# Designing an antibody Fv against a cyanobacterial response regulator

The target, a response regulator from Cyanophyceae: MKENCNLQCCLKHPIVLAVDDDEDNLELLTQLLQFVECSFITAEDGETAINLAQQYHPDMILLDMMLPGISGVEVVKSLQKNPRTKDIPIVAVTAITRAECQQRFLEGGCLECVTKPYSIDELENLIRYYLSSKN

The starting Fv, with VH and VL each numbered sequentially: VH: QVQLVQSGAEVKKPGASVKVSCKASGYTSRDYAFGWFRQAPGQGLEWIGDIIPISGFTNYNEIFKGKATMTADTSTNTAYMELSSLRSEDTAVYYCSRLDFSTYEEYWGQGTLVTVSS VL: DIQMTQRPDSLSASVGDRVTMSCKSSQSLDQGNINGDPLTWYQQKPGQPPKLLIYWASRRASGVPDRFSGSGSGTDFTFTISSLQPEDIATYYCQNSYDGIYTFGQGTKVEIK

Computed backbone of the complex, before any changes:
């Protein structure tokens, strides 16, 4: 088995759930995820995000905290109630300042804050860091 | 209006493979999955797996891993399911479905009868 | 896998009757999801593919008449047709999607007397 597997096919095929209500932001994220060679799923609202997380068990979630309808905070709380999703790393991606994000979202269960606009390199490195820690 | 059209009925011998196609037409969003199911004569429904075409991600029922292979072609809006090493127990109507994740609108193909007989 | 048991296997009723059937899962479907439990009801008429009627245990799909409803949680779910119509002759299936694994009940066949 190991002898016939190229490096990418032997790696766990990580799944990243990207959540943002803006189509252009999602397109940018999916292009980045394709470049990083992750599998991905997308959602445009919090209700869908919760459903997909519980259905597909992503290895990481990139969550816009400013969603219409149910908020990113409510998404995090819902996922933390389920033992099968509570340990999924959630990175808050948001337009508010880093200090405000830390005050509002890290105590709510997010592992990290990424402030829009973000550097593509910084987000790529963060994704690779959290996905590699699941080896 | 979304419409799913599957390929025609097939008759196969044991040990052969079959590839069923499912073409979607009509206006669609980007966030959806194709699902594959089967229904043996006089029996209930059995899930085979689903595929998310935009990323290529697949999720298989454990009993079909290694037996079913799902693929999708976004340029033609077509999903495929190939079933290998056919046995008589694989005789069934095979269905595809398409679920929009945000609206929960779900459409089904007309079904494809696959008959496996020696 | 979670086993889904439907009751009754079949029933016969008159037009206008209230029809009720049950679906029981071998373990709780409660995932802590604010949307509800992942329990779906399908209608399948002879020679046709299934049609989604109810999702998240109690939400009606678009275009589904008000006479169809679902309720229940955990392990016990109920599907009701408040006033049976001739076009409702079909087999009704419950299906769970807990943890993304889909399992169907054996179905309840509904006939008109």
């Amino acid at each position: 088995m190991k002898e016939n597997c190229n490096l990418q096919c032997c790696l766990k095929h990580p799944i990243v759930l990207a959540v943002d209500d803006d189509e252009d932001n999602l397109e940018l994220l999916t292009q980045l995820l394709q470049f990083v060679e992750c599998s991905f799923i997308t959602a445009e609202d919090g209700e869908t995000a919760i459903n997909l997380a519980q259905q597909y068990h992503p290895d990481m979630i990139l969550l816009d905290m400013m969603l219409p309808g149910i908020s990113g905070v409510e998404v995090v709380k819902s996922l933390q109630k389920n033992p099968r999703t509570k340990d999924i790393p959630i990175v808050a991606v948001t337009a508010i300042t880093r200090a405000e994000c830390q005050q509002r979202f890290l105590e709510g269960g997010c592992l990290e804050c990424v402030t829009k606009p973000y550097s593509i390199d910084e987000l790529e490195n963060l994704i690779r860091y959290y996905l590699s820690s699941k080896n | 209006q979304v419409q799913l059209v599957q390929s025609g009925a097939e008759v196969k011998k044991p040990g052969a493979s079959v590839k069923v196609s499912c073409k979607a037409s009509g206006y669609t969003s980007r966030d959806y999955a194709f699902g594959w199911f089967r229904q043996a004569p006089g029996q209930g429904l059995e899930w085979i797996g689903d595929i998310i075409p935009i990323s290529g991600f697949t999720n298989y029922n454990e009993i079909f891993k290694g037996k079913a292979t799902m693929t999708a072609d976004t340029s033609t809006n077509t999903a495929y399911m190939e079933l290998s090493s056919l046995r008589s127990e694989d005789t069934a109507v095979y269905y595809c479905s398409r679920l929009d994740f945000s609206t929960y609108e779900e459409y089904w193909g007309q079904g494809t009868l696959v008959t496996v007989s020696s | 896998d979670i086993q889904m048991t439907q009751r009754p296997d079949s029933l016969s009723a008159s037009v206008g009757d209230r029809v009720t059937m049950s679906c029981k899962s071998s373990q709780s479907l409660d995932q802590g999801n604010i949307n509800g439990d992942p329990l779906t009801w399908y209608q399948q008429k002879p020679g046709q593919p299934p049609k989604l009627l109810i999702y998240w245990a109690s939400r009606r799909a678009s275009g589904v008449p008000d006479r169809f409803s679902g309720s229940g949680s955990g392990t016990d779910f109920t599907f009701t047709i408040s006033s049976l119509q001739p076009e409702d002759i079909a087999t009704y299936y419950c299906q769970n999607s807990y943890d993304g694994i889909y399992t169907f009940g054996q179905g309840t066949k509904v006939e008109i007397k």

Every structure and effect described here comes from computational prediction, not measurement.

## CDR-H1 and CDR-H2

VH D31 hydrogen-bonds to target T42, close to the like-charged E44, while VH F57 rests against target I15, S39 and Y56. Should we expect D to S at position 31 with F to Y at position 57 to leave binding intact, or change it?

Result: Change it, for the better, the prediction says. This variant becomes the working design. S31 bonds to the target's T42 backbone, and Y57 keeps I15 and Y56. Relieving charge repulsion may help, though neither edit is tested alone.

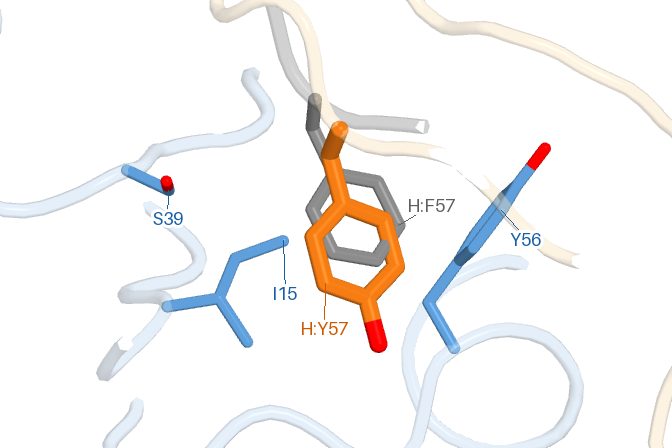
VH F to Y at position 57 beside target I15, S39 and Y56, with the old side chain gray, the new one orange and the target blue. Only one of the repeated predictions is pictured each time, with dashes for its possible hydrogen bonds; the description keeps to bonds found in a majority of the models.

VH R30 forms a salt bridge with target E27, and VH I54 lies against target F40. If we introduce R to K at position 30 and I to E at position 54, should the binder improve?

Result: No, expect no meaningful change, so the working design stays. K30 only grazes the target, while E54 still meets F40. The salt bridge seems dispensable in this pairing.

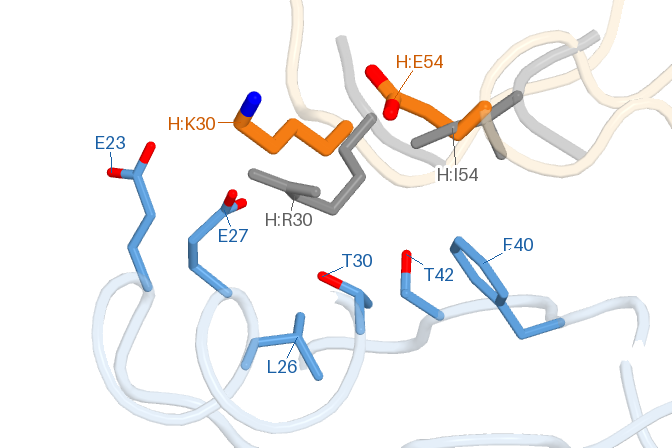
VH R to K at position 30 and I to E at position 54, near target E23, E27, F40 and T42.

## The VL loops and the helix around target N51

VL N33 hydrogen-bonds to target N51 and Q54, and VL G100 brushes target Q55. How do N to L at position 33 and G to S at position 100 alter recognition?

Result: Predicted recognition worsens sharply, and the binder cannot be placed reliably. Leucine cannot make asparagine's side-chain hydrogen bonds, a plausible cause, although the serine may contribute.

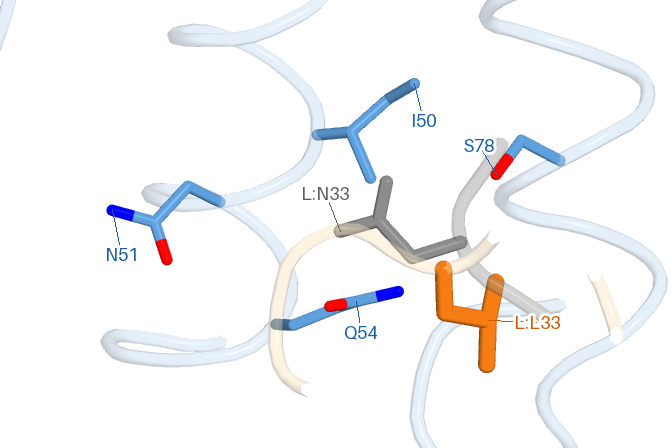
VL N to L at position 33, near target I50, N51 and Q54.

VL N35 hydrogen-bonds to target N51 and the E47 backbone, and VL Y102 to target Q55. Is N to K at position 35 with Y to L at position 102 harmful or helpful?

Result: Very harmful, apparently, with no dependable complex predicted. Lysine's length or charge may fit poorly, or the tyrosine may be missed.

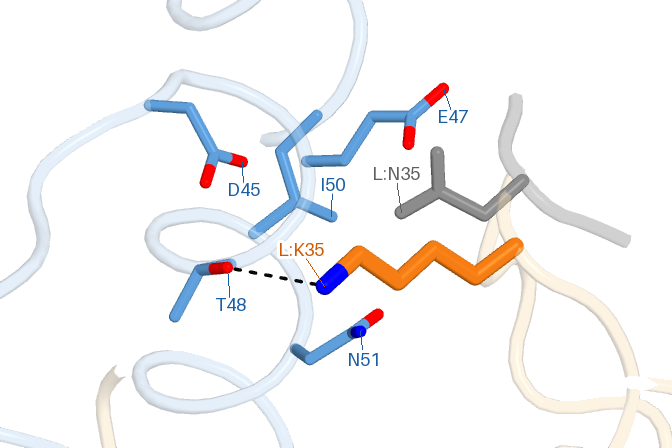
VL N to K at position 35, near target E47, I50 and N51.

Return to VL N33, the partner of target N51 and Q54. What binding outcome should we expect from N to K at position 33 alone?

Result: Likely severely impaired relative to the working design. The binding mode becomes uncertain. This single edit suggests that a long, charged side chain cannot replace the compact amide.

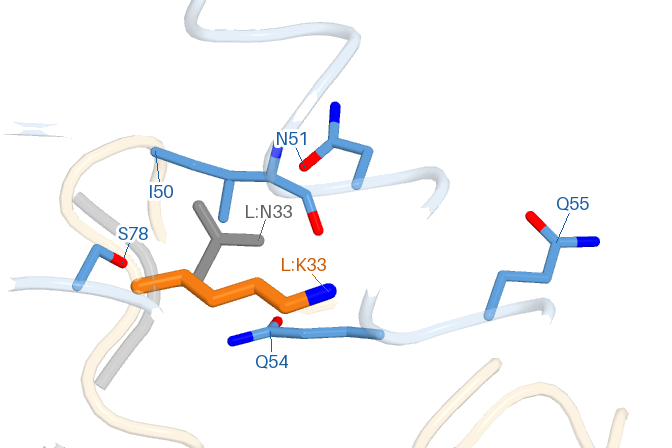
VL N to K at position 33, laid onto the earlier pose near target N51, Q54 and Q55.

Take the same VL N33, and VL G100 at the edge of target Q55. Will N to S at position 33 with G to D at position 100 leave binding intact, or change it?

Result: Change it, much for the worse, with no clear binding mode predicted. Serine may be too short to bridge target N51 and Q54, but the added charge is also a suspect.

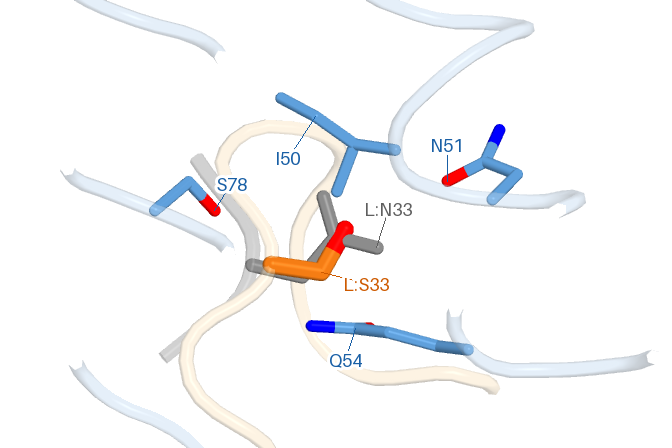
VL N to S at position 33, laid onto the earlier pose near target N51 and Q54.

## Both chains around target Y56

VH Y57 sits against target I15 and Y56. If we introduce Y to L at position 57, should the binder improve?

Result: Yes, improvement is expected, and this becomes the working design. L57 keeps both contacts and adds target I41, while VL Y98 now meets target R84. A branched aliphatic side chain probably fits this hydrophobic patch better than a ring.

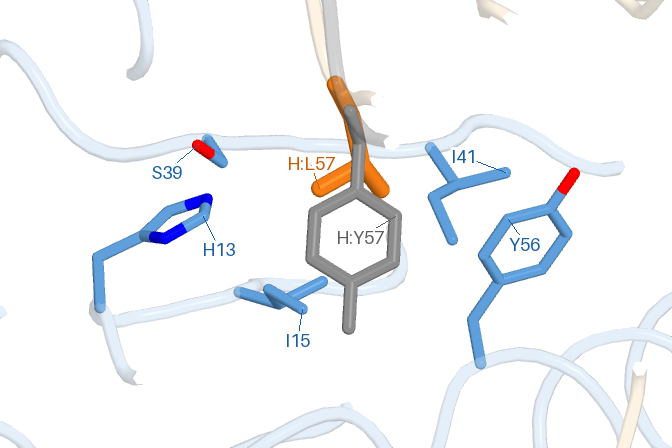
VH Y to L at position 57, among target I15, I41 and Y56.

VH S55 hydrogen-bonds to the backbone of target F40, and VL G32 skims target Q54, S78 and N82. How do S to N at VH position 55 and G to Q at VL position 32 alter recognition?

Result: Recognition is predicted to worsen greatly, leaving no trustworthy placement. Both edits enlarge small residues, so either could cause crowding.

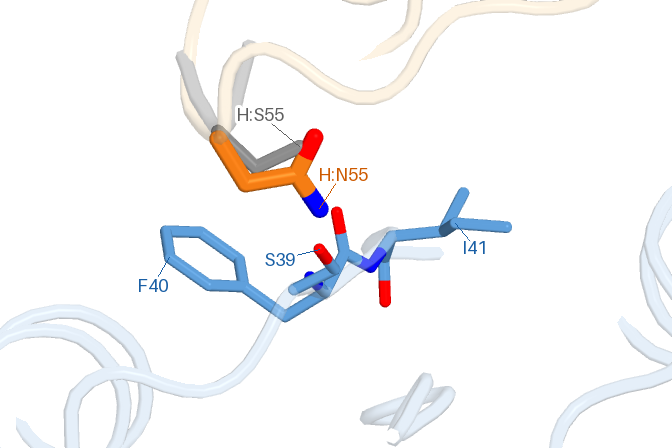
VH S to N at position 55, laid onto the earlier pose near target S39, F40 and I41.

VL N33 still bonds to target N51 and Q54, and VL Y102 to target Q55. Is N to D at position 33 with Y to L at position 102 harmful or helpful?

Result: Strongly harmful, by prediction. D33 touches Q54 but makes neither hydrogen bond, and L102 has no lasting contact. Aspartate keeps asparagine's shape without its donor group, which may matter, though the tyrosine's bond disappears too.

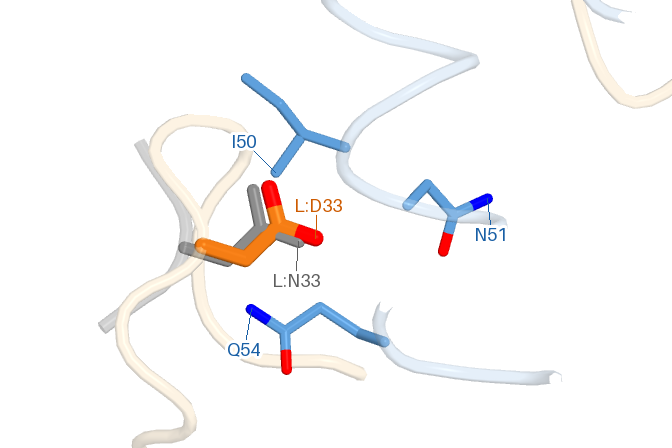
VL N to D at position 33, beside target I50, N51 and Q54.

VL W56 leans on target N51, while VL G100 hardly reaches target Q55. What should we expect from W to Q at position 56 with G to L at position 100?

Result: Binding is likely improved, and both edits enter the working design. Q56 hydrogen-bonds to N51, and L100 nestles against target L11, Q55 and Y56. VH L57 and N59 also gain target L11, although some VH contacts with target Y56 and I41 disappear. The new bond and the added hydrophobic contact may both contribute.

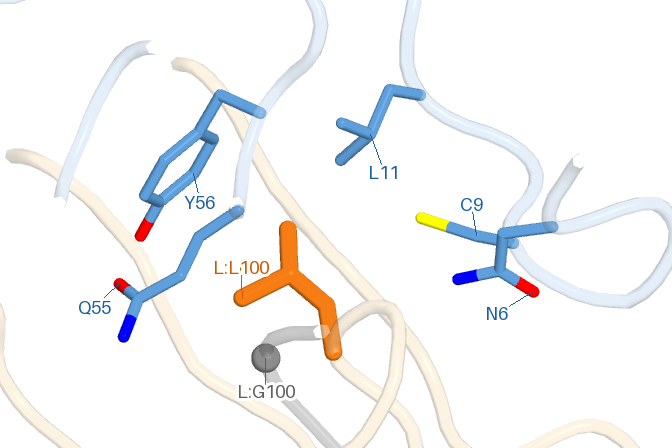
VL G to L at position 100, near target L11, Q55 and Y56.

## CDR-L1, CDR-L3 and target R84

VL Q31 contacts target Q54 and R84, and its backbone bonds to N82. VL D99 forms a salt bridge with that same R84. Will Q to S at position 31 with D to T at position 99 leave binding intact, or change it?

Result: Change it, for the worse, according to the prediction. S31 keeps Q54 and N82, but the salt bridge goes, as does VL Y98's hydrogen bond to R84. A looser hold on that arginine is the likely cost.

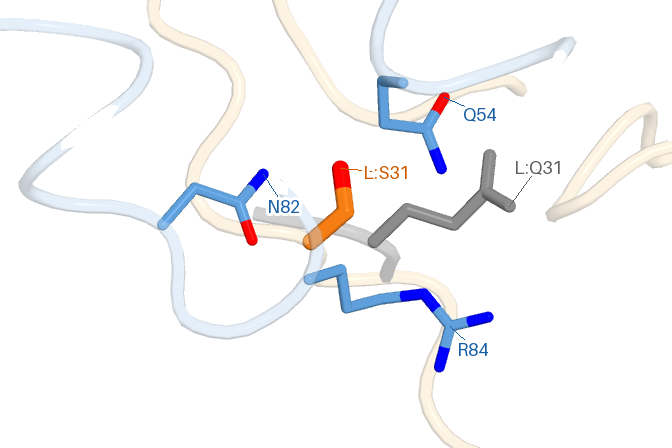
VL Q to S at position 31, near target Q54, N82 and R84.

VL N35 touches target E47 and bonds to N51, while VL Y98 bonds to target R84. If we introduce N to L at position 35 and Y to L at position 98, should the binder improve?

Result: No, expect a decline. L35 lies against target E47 and I50, while L98 makes no persistent contact. Each edit removes a hydrogen bond, and this variant alone cannot tell us which matters.

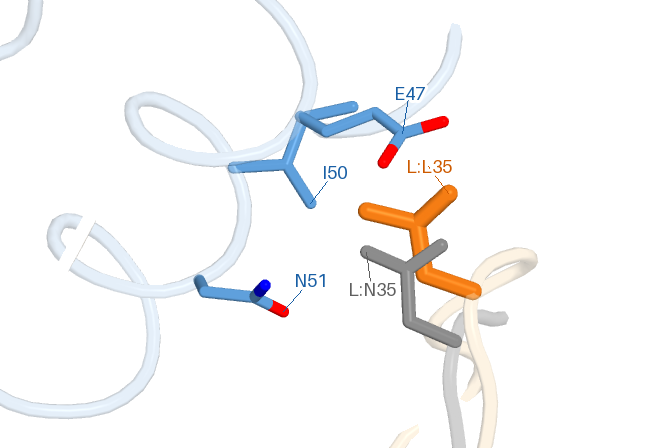
VL N to L at position 35, beside target E47, I50 and N51.

VL Q31 spans target Q54, N82 and R84. How does Q to H at position 31 alter recognition?

Result: Modelled recognition worsens. H31 keeps N82 and R84 but loses Q54, and VL Y98's bond to R84 breaks. The rigid ring may suit this space less well than flexible glutamine.

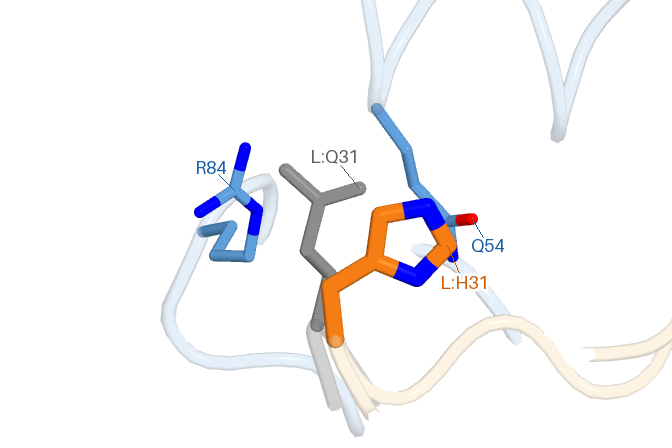
VL Q to H at position 31, near target Q54 and R84.

## Around the edges of the site

VH Y27 makes no sustained contact with the target. Is Y to R at position 27 harmful or helpful?

Result: Neither, apparently, in the prediction, and the working design stands. The arginine also stays clear of the target, which probably explains the indifference.

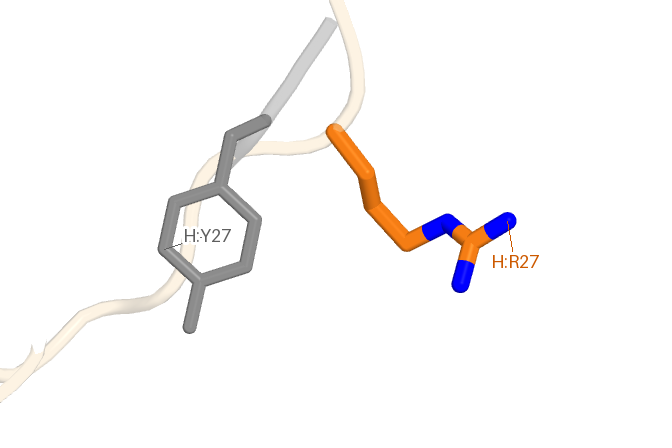
VH Y to R at position 27, with no target residue close enough to draw.

Consider VL N35 again, touching target E47 and bonded to N51. What should we expect from N to L at position 35 alone?

Result: Binding is likely comparable, and the edit is not kept. Contact with target I50 may offset the lost bond. This points to the edit at VL position 98 as the main cause of the earlier pair's decline.

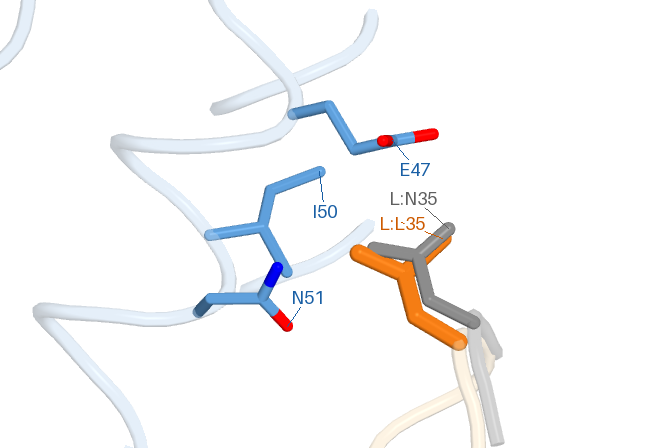
VL N to L at position 35 alone, beside target E47, I50 and N51.

VL D99 pairs with target R84. Will D to L at position 99 leave binding intact, or change it?

Result: Change it, with weaker binding predicted. L99 makes only glancing contacts, and VL Y98 again loses its bond to R84. As with threonine, the missing negative charge is the probable reason.

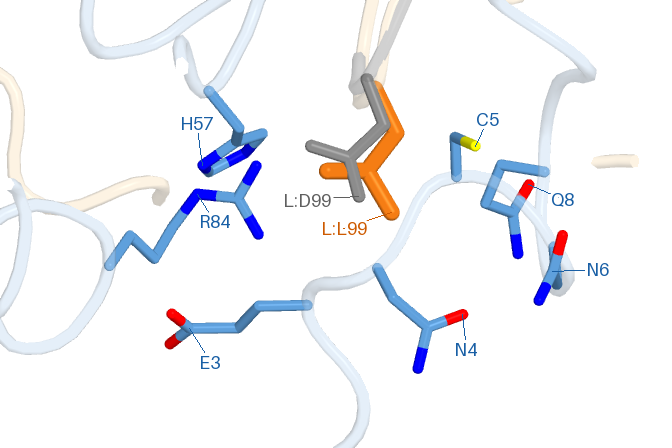
VL D to L at position 99, near target Q8, H57 and R84.

VL Q56 hydrogen-bonds to target N51. If we introduce Q to L at position 56, should the binder improve?

Result: No, expect a decline. L56 scarcely reaches N51, and VH contacts with target T42 and L11 are lost. This position seems to favor a hydrogen-bonding partner for N51.

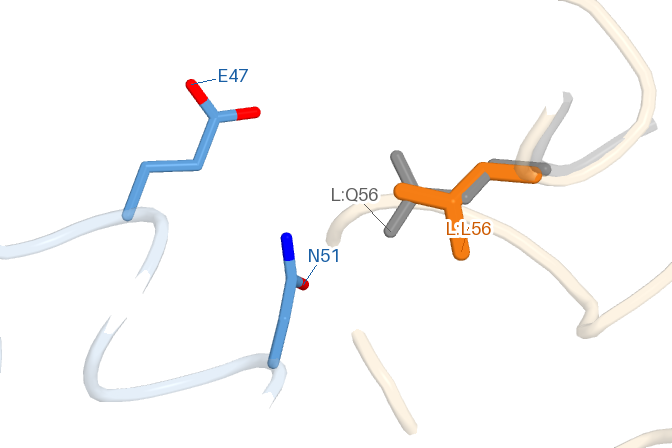
VL Q to L at position 56, near target E47 and N51.

## The interface as a whole

The best design overall carries VH S31 and L57 with VL Q56 and L100: VH: QVQLVQSGAEVKKPGASVKVSCKASGYTSRSYAFGWFRQAPGQGLEWIGDIIPISGLTNYNEIFKGKATMTADTSTNTAYMELSSLRSEDTAVYYCSRLDFSTYEEYWGQGTLVTVSS VL: DIQMTQRPDSLSASVGDRVTMSCKSSQSLDQGNINGDPLTWYQQKPGQPPKLLIYQASRRASGVPDRFSGSGSGTDFTFTISSLQPEDIATYYCQNSYDLIYTFGQGTKVEIK

Its modelled interface is confident, and it is predicted to bind far better than the starting Fv.

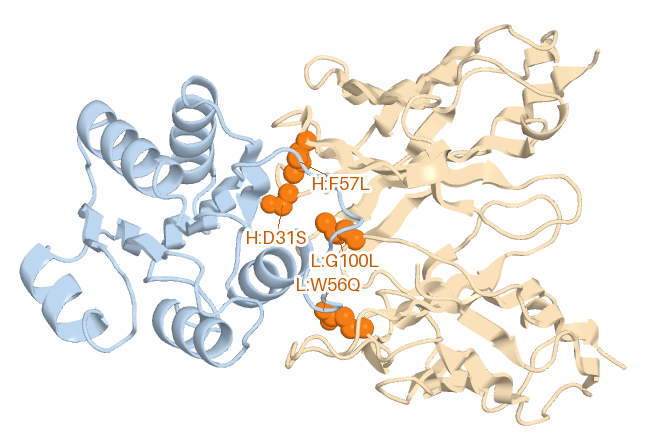
The final complex, with the target pale blue, the binder pale orange and side chains that differ from the start as orange spheres.

What does this target want? At its N51 and Q54, the predictions favor neutral amides, above all VL N33, supported by VL Q56. Every variant replacing N33 fares far worse, although only lysine is tested alone. At target R84, they favor acidic VL D99, the hydrogen bond from VL Y98 and flexible VL Q31.

Around target L11 and Y56, they favor leucines at VH 57 and VL 100, and near target E44, a small neutral residue at VH 31. The evidence for VL 100 and VH 31 comes from paired edits. VH 27 and VL 35 each tolerate a substitution, as do VH 30 and 54 together.

The predictions argue against trading the polar side chains at VL 33, 56, 98 and 99 for leucine. Replacing VL Y102 or enlarging VH S55 and VL G32 also looks risky, though none of those edits is isolated.